Biochemist: The target is a (4Fe-4S)-binding protein from Gemmatimonadota.

Target sequence: MDETDRLNASAGGCGAPPEPQDRNRAPAGLTREYRSGHVSVLWFAERCIHAADCIRLLPQVFDPERRPWVDVDAADADAIARAVLACPTGALQLGPHPTGPREPVPEGTTVTTVRNGPDFVRGPAEVRDASGGLIREDTRMALCRCGKSAHMPFCDNAHRATRFRDPGAFPAPPAADS

Starting binder: SLLERVRRAIAEEDLEETKRLAAQSYREIYEEAREELSEEEYQDFAEDFVAKLAKAYAGDPEPPY

Structural biologist: Every structure here, and every gain, loss or neutral effect, is a computational estimate rather than a measurement.

Biochemist: Would alanine in place of Glu47 be a step backward for this binder?

Structural biologist: Yes, predicted binding worsens sharply. From helix 4, Glu47 forms salt bridges with the target's Arg32 and Arg67, hydrogen-bonds to Tyr34 and the Trp69 backbone, and packs against Trp43, Pro68 and Trp69. Alanine's methyl group cannot supply those polar bonds, and no reliable binding arrangement emerges.

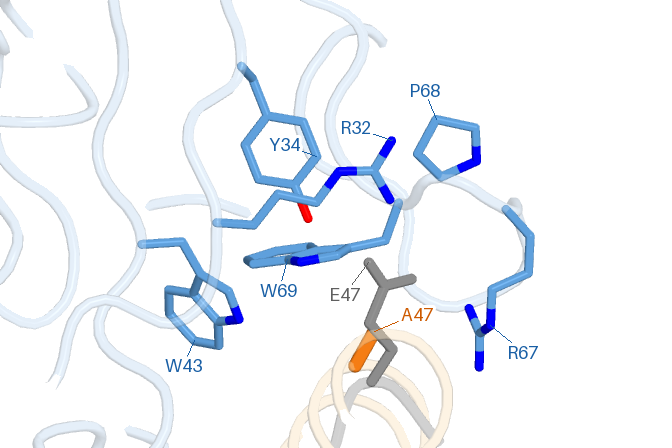
Alanine in place of Glu47 near the target's Arg32, Tyr34, Arg67 and Trp69, with the old side chain gray, the new one orange and target residues blue. These views use one predicted model apiece and draw its polar contacts as dashes; the discussion ignores those that don't recur across predictions.

Biochemist: Before I put proline in place of Arg34 on the order sheet, does it hurt binding?

Structural biologist: Yes, binding is expected to suffer badly, and the binder's placement becomes uncertain. Arg34, in helix 3, pairs with the target's Glu46. Proline removes that salt bridge and lacks the backbone NH a helix needs, so either could be responsible.

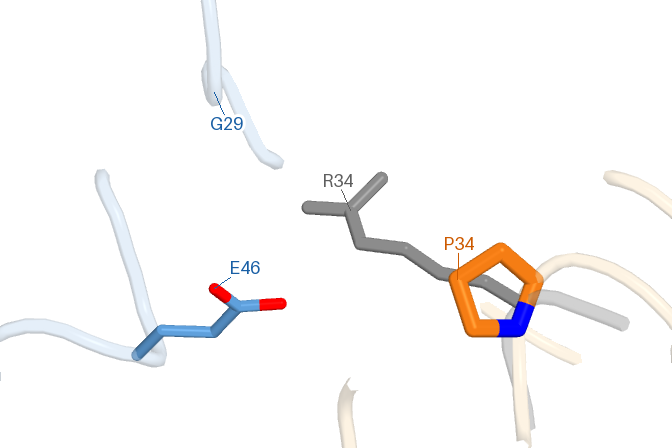
Proline in place of Arg34, overlaid on the earlier pose, with the target's Gly29 and Glu46.

Biochemist: Is lysine in place of Glu47 likely to make the binder stickier?

Structural biologist: No, likely far less sticky, with no convincing complex. Lysine is long enough, but brings a positive charge to where the target's Arg32 and Arg67 presumably want a negative one.

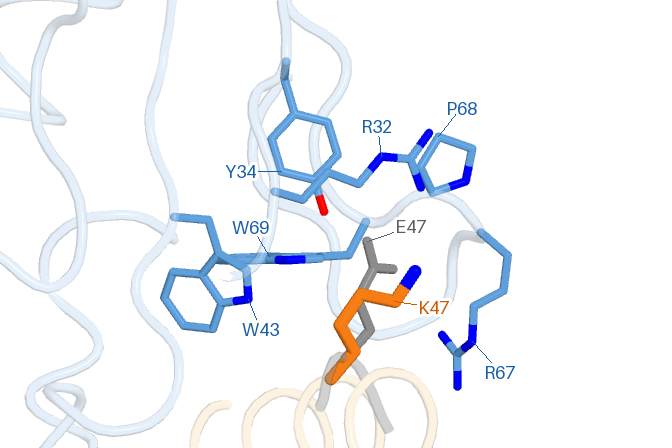
Lysine in place of Glu47, with the target's Arg32, Tyr34, Arg67 and Trp69.

Biochemist: Does binding survive leucine in place of Tyr30 intact?

Structural biologist: No, it is predicted to weaken greatly. Tyr30, in helix 3, rests against the target's Ala45 and Glu46. Leucine is also hydrophobic, yet yields no dependable pose, which suggests the ring's reach or flat shape matters.

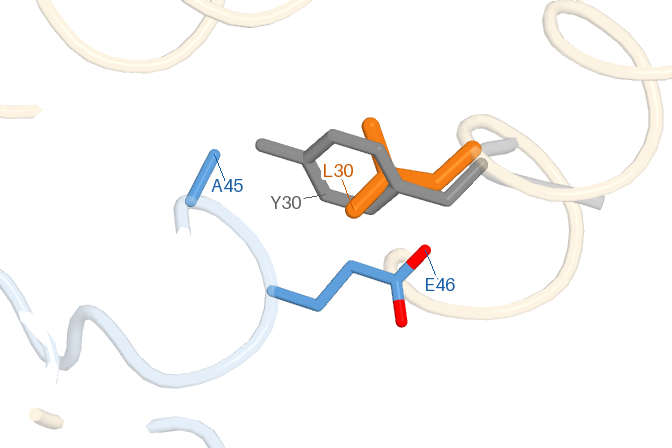
Leucine in place of Tyr30, overlaid on the earlier pose, with the target's Ala45 and Glu46.

Biochemist: What is the expected outcome of tryptophan in place of Glu62 together with tyrosine in place of Pro63?

Structural biologist: Probably improved binding, making this the best design so far. Both sit in the binder's C-terminal loop. Position 62 trades salt bridges with the target's Arg115 and Arg165 for packing on Arg160 and Arg165. Where proline only grazes Arg160, Tyr63 lies against Ile49, Ala51 and Arg160. The added aromatic surface may outweigh the losses, which include some contacts of the binder's Asp44 and Tyr65, but neither substitution can be credited alone.

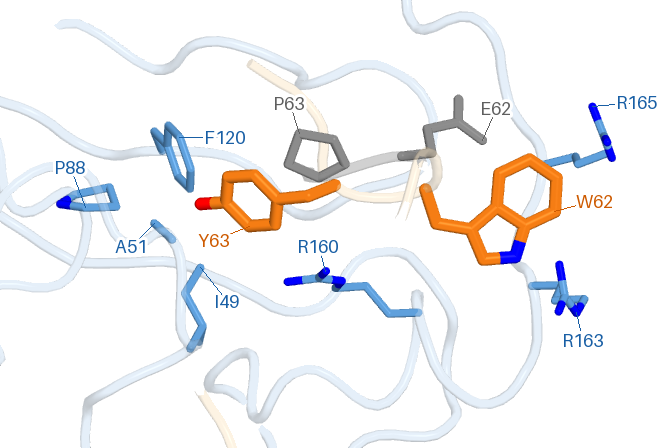
Tryptophan in place of Glu62 and tyrosine in place of Pro63, with the target's Ile49, Ala51, Arg160 and Arg165.

Biochemist: Building on that, would aspartate in place of Glu47 be a step backward?

Structural biologist: Yes, a long one in the prediction, which finds no trustworthy pose. Aspartate keeps the charge but is one carbon shorter. Reaching the target's Arg32, Tyr34 and Trp69 backbone together apparently takes both glutamate's charge and its length.

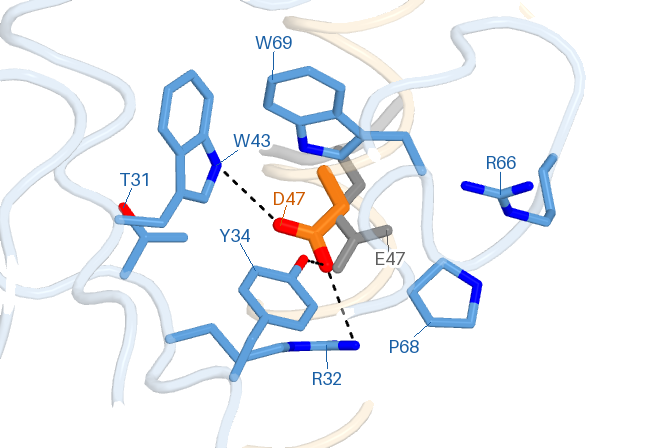
Aspartate in place of Glu47, with the target's Arg32, Tyr34, Trp43 and Trp69.

Biochemist: Before I order valine in place of Arg27 with asparagine in place of Arg34, does the pair hurt binding?

Structural biologist: Yes, modelled binding suffers severely. In helix 3, Arg27 hydrogen-bonds to the target's Ala150 backbone and packs on His151, while Arg34 pairs with Glu46. The new design docks differently, with Val27 against the target's Arg160 and Asn34 bonded to Arg163 and Arg165. The two arginines may help set the orientation, though their contributions aren't separated.

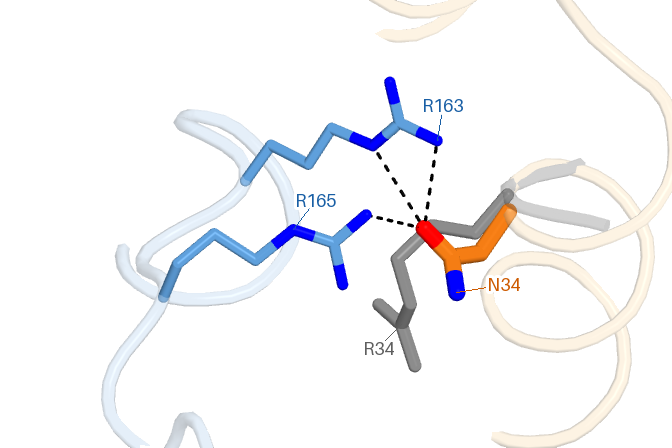
Asparagine in place of Arg34, with the old binder overlaid on the new pose, near the target's Arg163 and Arg165.

Biochemist: Are methionine in place of Tyr42 and glutamine in place of Tyr57 likely to make it stickier?

Structural biologist: No, likely less sticky. Both are in helix 4. Tyr42 packs on the target's Thr31 and hydrogen-bonds to Glu46, whereas methionine just brushes Thr31. Tyr57 covers the target's His50 and Arg160, and glutamine keeps only His50. Either loss could outweigh a new hydrogen bond from the binder's Tyr26 to His50.

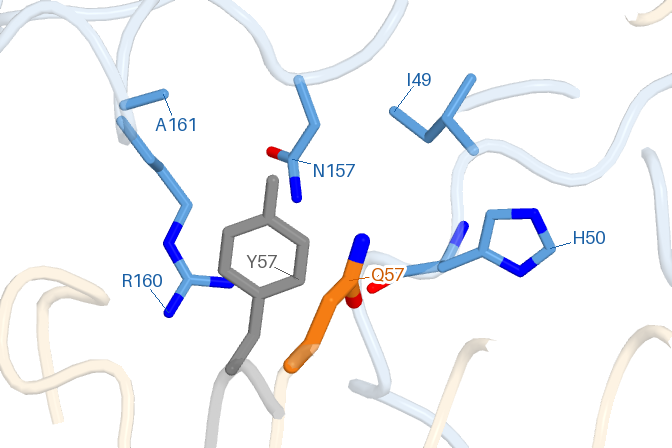
Glutamine in place of Tyr57, with the target's His50, Asn157 and Arg160.

Biochemist: Does binding survive arginine in place of Tyr26 intact?

Structural biologist: Yes, and it is predicted to improve, so Arg26 joins Trp62 and Tyr63 in the best design so far. From helix 3, Tyr26 hydrogen-bonds to the target's backbone at Ala45 and Cys48 and packs on Glu46. Arginine bonds instead to His50 and the Asp156 backbone. Its flexible chain and multiple hydrogen-bond donors may suit that spot better. The binder's Gln43 and Tyr65 also gain packing, while Tyr30 loses some.

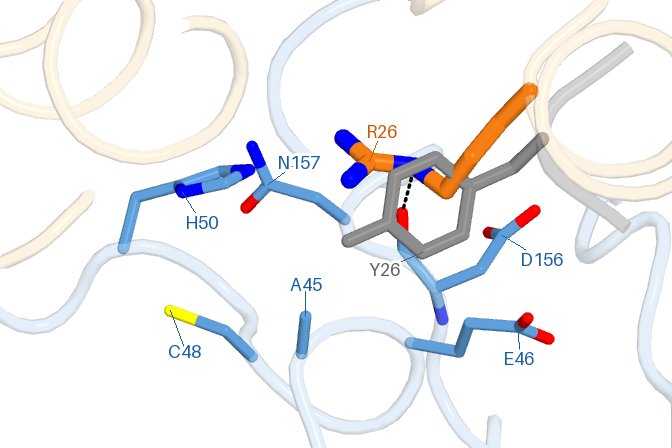
Arginine in place of Tyr26, with the target's Ala45, Cys48, His50 and Asp156.

Biochemist: What should we expect from aspartate in place of Gln43?

Structural biologist: Probably much diminished binding. Gln43, in helix 4, hydrogen-bonds to the target's Thr31 backbone and packs on Thr31 and Arg32. Aspartate gains a salt bridge with the target's Arg23 but loses that hydrogen bond and the Arg32 contact. The binder's Ala46 also leaves the target's Trp43, and its Lys52 comes near the like-charged Arg67. One new salt bridge seems poor compensation for a disturbed fit.

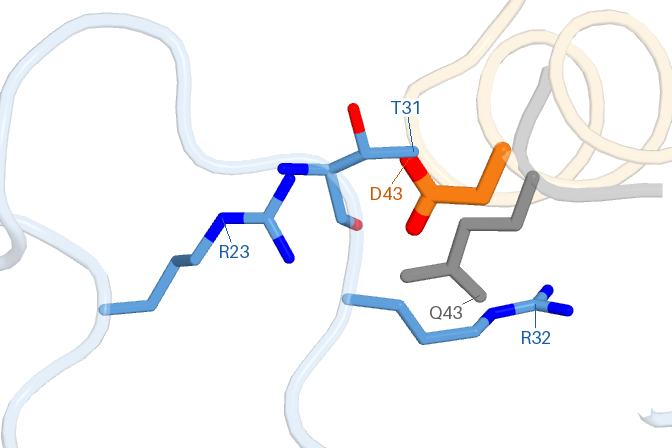
Aspartate in place of Gln43, with the target's Arg23, Thr31 and Arg32.

Biochemist: Would glutamate in place of Ala46 be a step backward?

Structural biologist: Yes, computed binding worsens drastically, with no well-defined complex. Ala46 sits in helix 4 against the target's Trp43. A larger, charged side chain probably fits badly beside that ring.

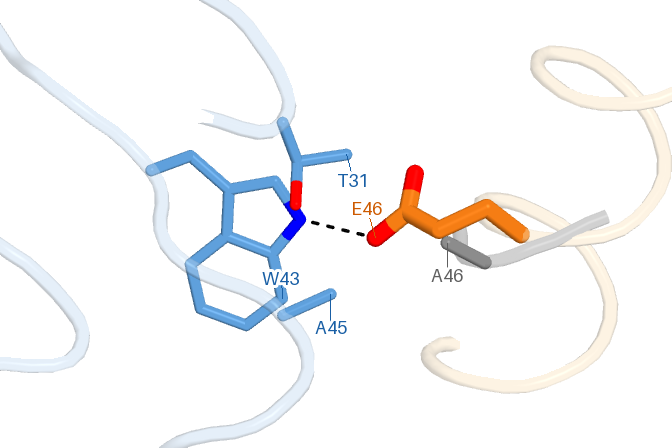
Glutamate in place of Ala46, with the target's Thr31, Trp43 and Ala45.

Biochemist: Before serine in place of Asp60 goes on the order sheet, does it hurt binding?

Structural biologist: Yes, binding is expected to suffer. Either residue at this loop position only skims the target's Arg160, and the small rearrangements elsewhere include both gains and losses, so the contacts don't explain it. Negative charge may simply help near this arginine-rich patch.

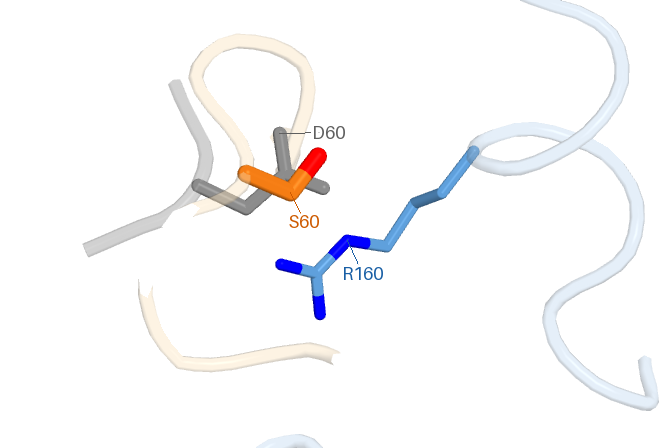
Serine in place of Asp60, with the target's Arg160.

Biochemist: Is arginine in place of both Tyr30 and Tyr57 likely to make the binder stickier?

Structural biologist: No, likely far less sticky, and the pose is unresolved. Tyr30 packs on the target's Glu46, and Tyr57 on His50 and Arg160. Both rings go, and Arg57 could repel the target's Arg160, but the blame can't be apportioned.

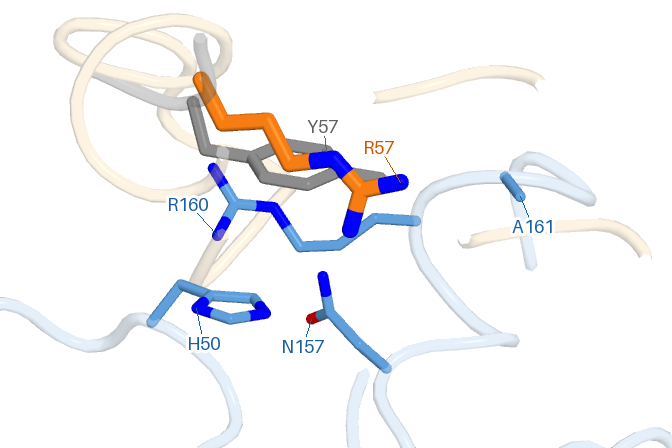
Arginine in place of Tyr57, overlaid on the earlier pose, with the target's His50, Asn157 and Arg160.

Biochemist: Does binding survive alanine in place of Val50 intact?

Structural biologist: No, it weakens substantially in the model. Val50, in helix 4, touches the target's Trp43 and Cys48, while alanine reaches only Trp43. Several other contacts shift, and the binder's Ala46 loses Trp43. Valine's two methyl groups probably fill a hydrophobic space that helps seat the helix.

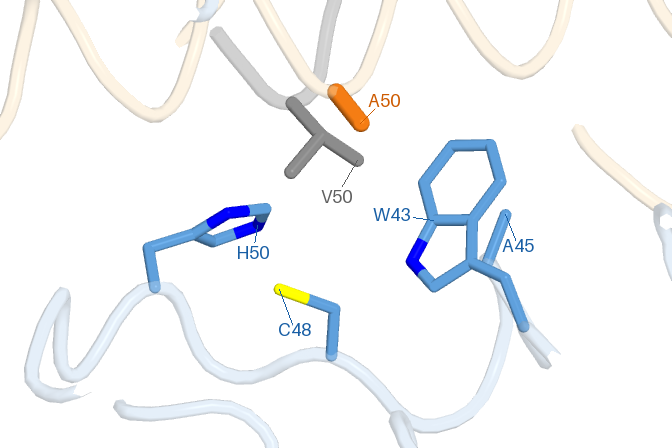
Alanine in place of Val50, with the target's Trp43, Ala45 and Cys48.

Biochemist: What is the expected outcome of lysine in place of Ala46 with aspartate in place of Pro64?

Structural biologist: Probably greatly diminished binding. Lys46 meets the target's Thr31 instead of Trp43, and the binder's Glu47 loses Trp43 too. In the loop, Pro64 scarcely meets the target's Arg115, and aspartate finds no lasting partner. Crowding at position 46 would fit the glutamate result, though losing proline's rigidity could contribute.

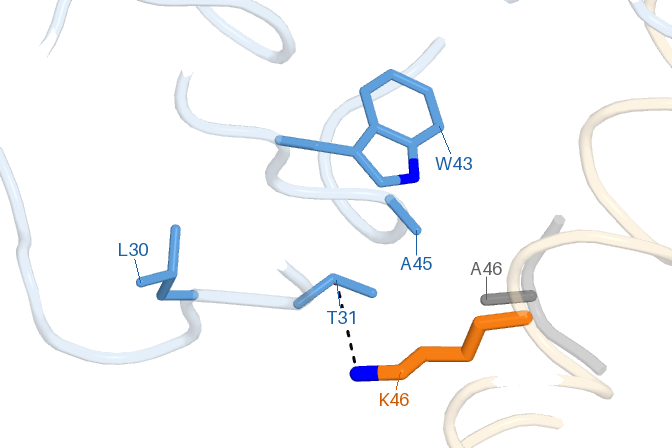
Lysine in place of Ala46, with the target's Leu30, Thr31 and Trp43.

Biochemist: Would glutamate in place of Trp62, restoring the original residue, be a step backward?

Structural biologist: No, a predicted step forward, and now the best design so far. Tryptophan packs on the target's Asn116, Arg163 and Arg165. Glutamate forms a salt bridge with Arg165, while its backbone hydrogen-bonds to Arg115 and Asn116. The binder's Tyr65 also gains a backbone bond to the target's His159. This suggests Tyr63 drove the earlier paired gain: a successful pair can hide an unhelpful substitution.

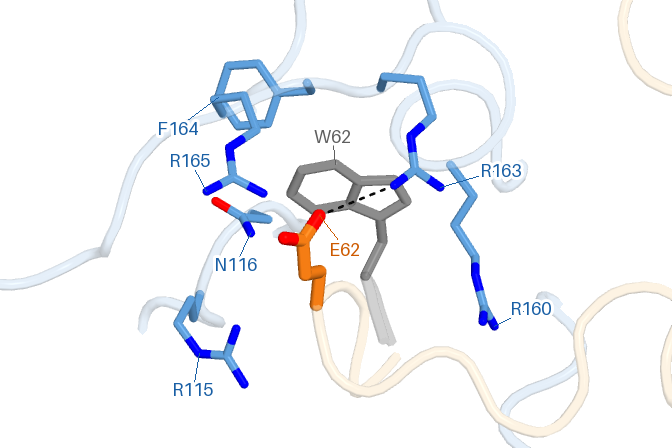
Glutamate in place of Trp62, with the target's Arg115, Asn116, Arg163 and Arg165.

Biochemist: Before I order aspartate in place of Glu62, does it hurt binding?

Structural biologist: No, it is predicted to be essentially neutral, so glutamate stays. Aspartate keeps the bonds to the target's Asn116 and Arg165, loses the one to Arg115 and adds a salt bridge with Arg163, while a few neighboring contacts drop away. Unlike position 47, this loop site seems to accept either length of acid.

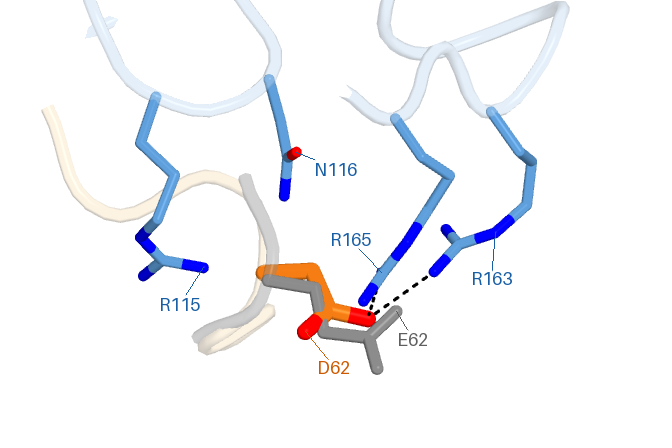
Aspartate in place of Glu62, with the target's Arg115, Asn116, Arg163 and Arg165.

Biochemist: Is leucine in place of Asp60 likely to make the binder stickier?

Structural biologist: No, likely less sticky. In the best design so far, Asp60 forms a salt bridge with the target's Arg163. Leucine instead packs on Arg160 and bonds to it through its backbone, while the binder's Pro61, Glu62 and Tyr63 each lose a polar contact. As with serine, the missing negative charge is a plausible cause.

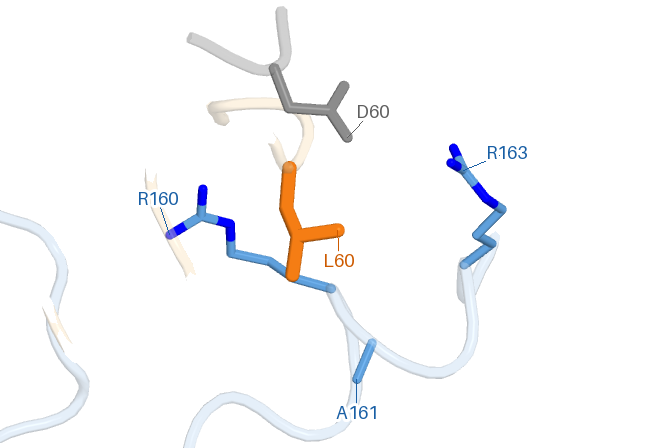
Leucine in place of Asp60, with the target's Arg160, Ala161 and Arg163.

Biochemist: Which design comes out best overall?

Structural biologist: The one with arginine in place of Tyr26 and tyrosine in place of Pro63, with position 62 back at glutamate. Its interface is confidently modelled, and its predicted binding is far better than the starting design's.

Final binder: SLLERVRRAIAEEDLEETKRLAAQSRREIYEEAREELSEEEYQDFAEDFVAKLAKAYAGDPEYPY

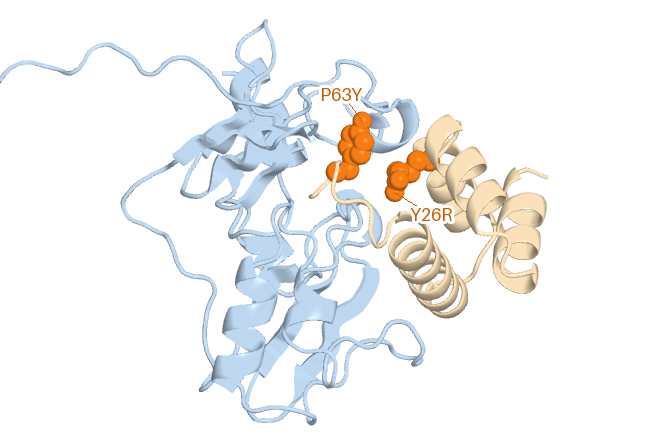
The final complex, with the target pale blue, the binder pale orange and side chains that differ from the start as orange spheres.

Biochemist: So what does this target want from a binder?

Structural biologist: On helix 4, the predictions favor glutamate at 47, reaching the target's Arg32, Tyr34 and Trp69. Around the target's Trp43 they favor a small alanine at 46 and the fuller valine at 50, with glutamine at 43 bonding to the target's Thr31 backbone. On helix 3, they favor arginine at 26 for the target's His50 and Asp156, and tyrosine at 30 and arginine at 34 for its Glu46. The binder's Arg27, Tyr42 and Tyr57 look worth keeping, though they change only in paired substitutions.

In the loop, they favor acids at 60 and 62, facing the target's Arg163 and Arg165, and tyrosine at 63, which ends up against the target's Asn116, His159, Arg160, Arg163 and Phe164. They argue against shortening or recharging Glu47, large charged residues at 46, shrinking Val50, aspartate at 43, proline at 34, and stripping away the interface tyrosines at 30, 42 and 57 or the loop's negative charges.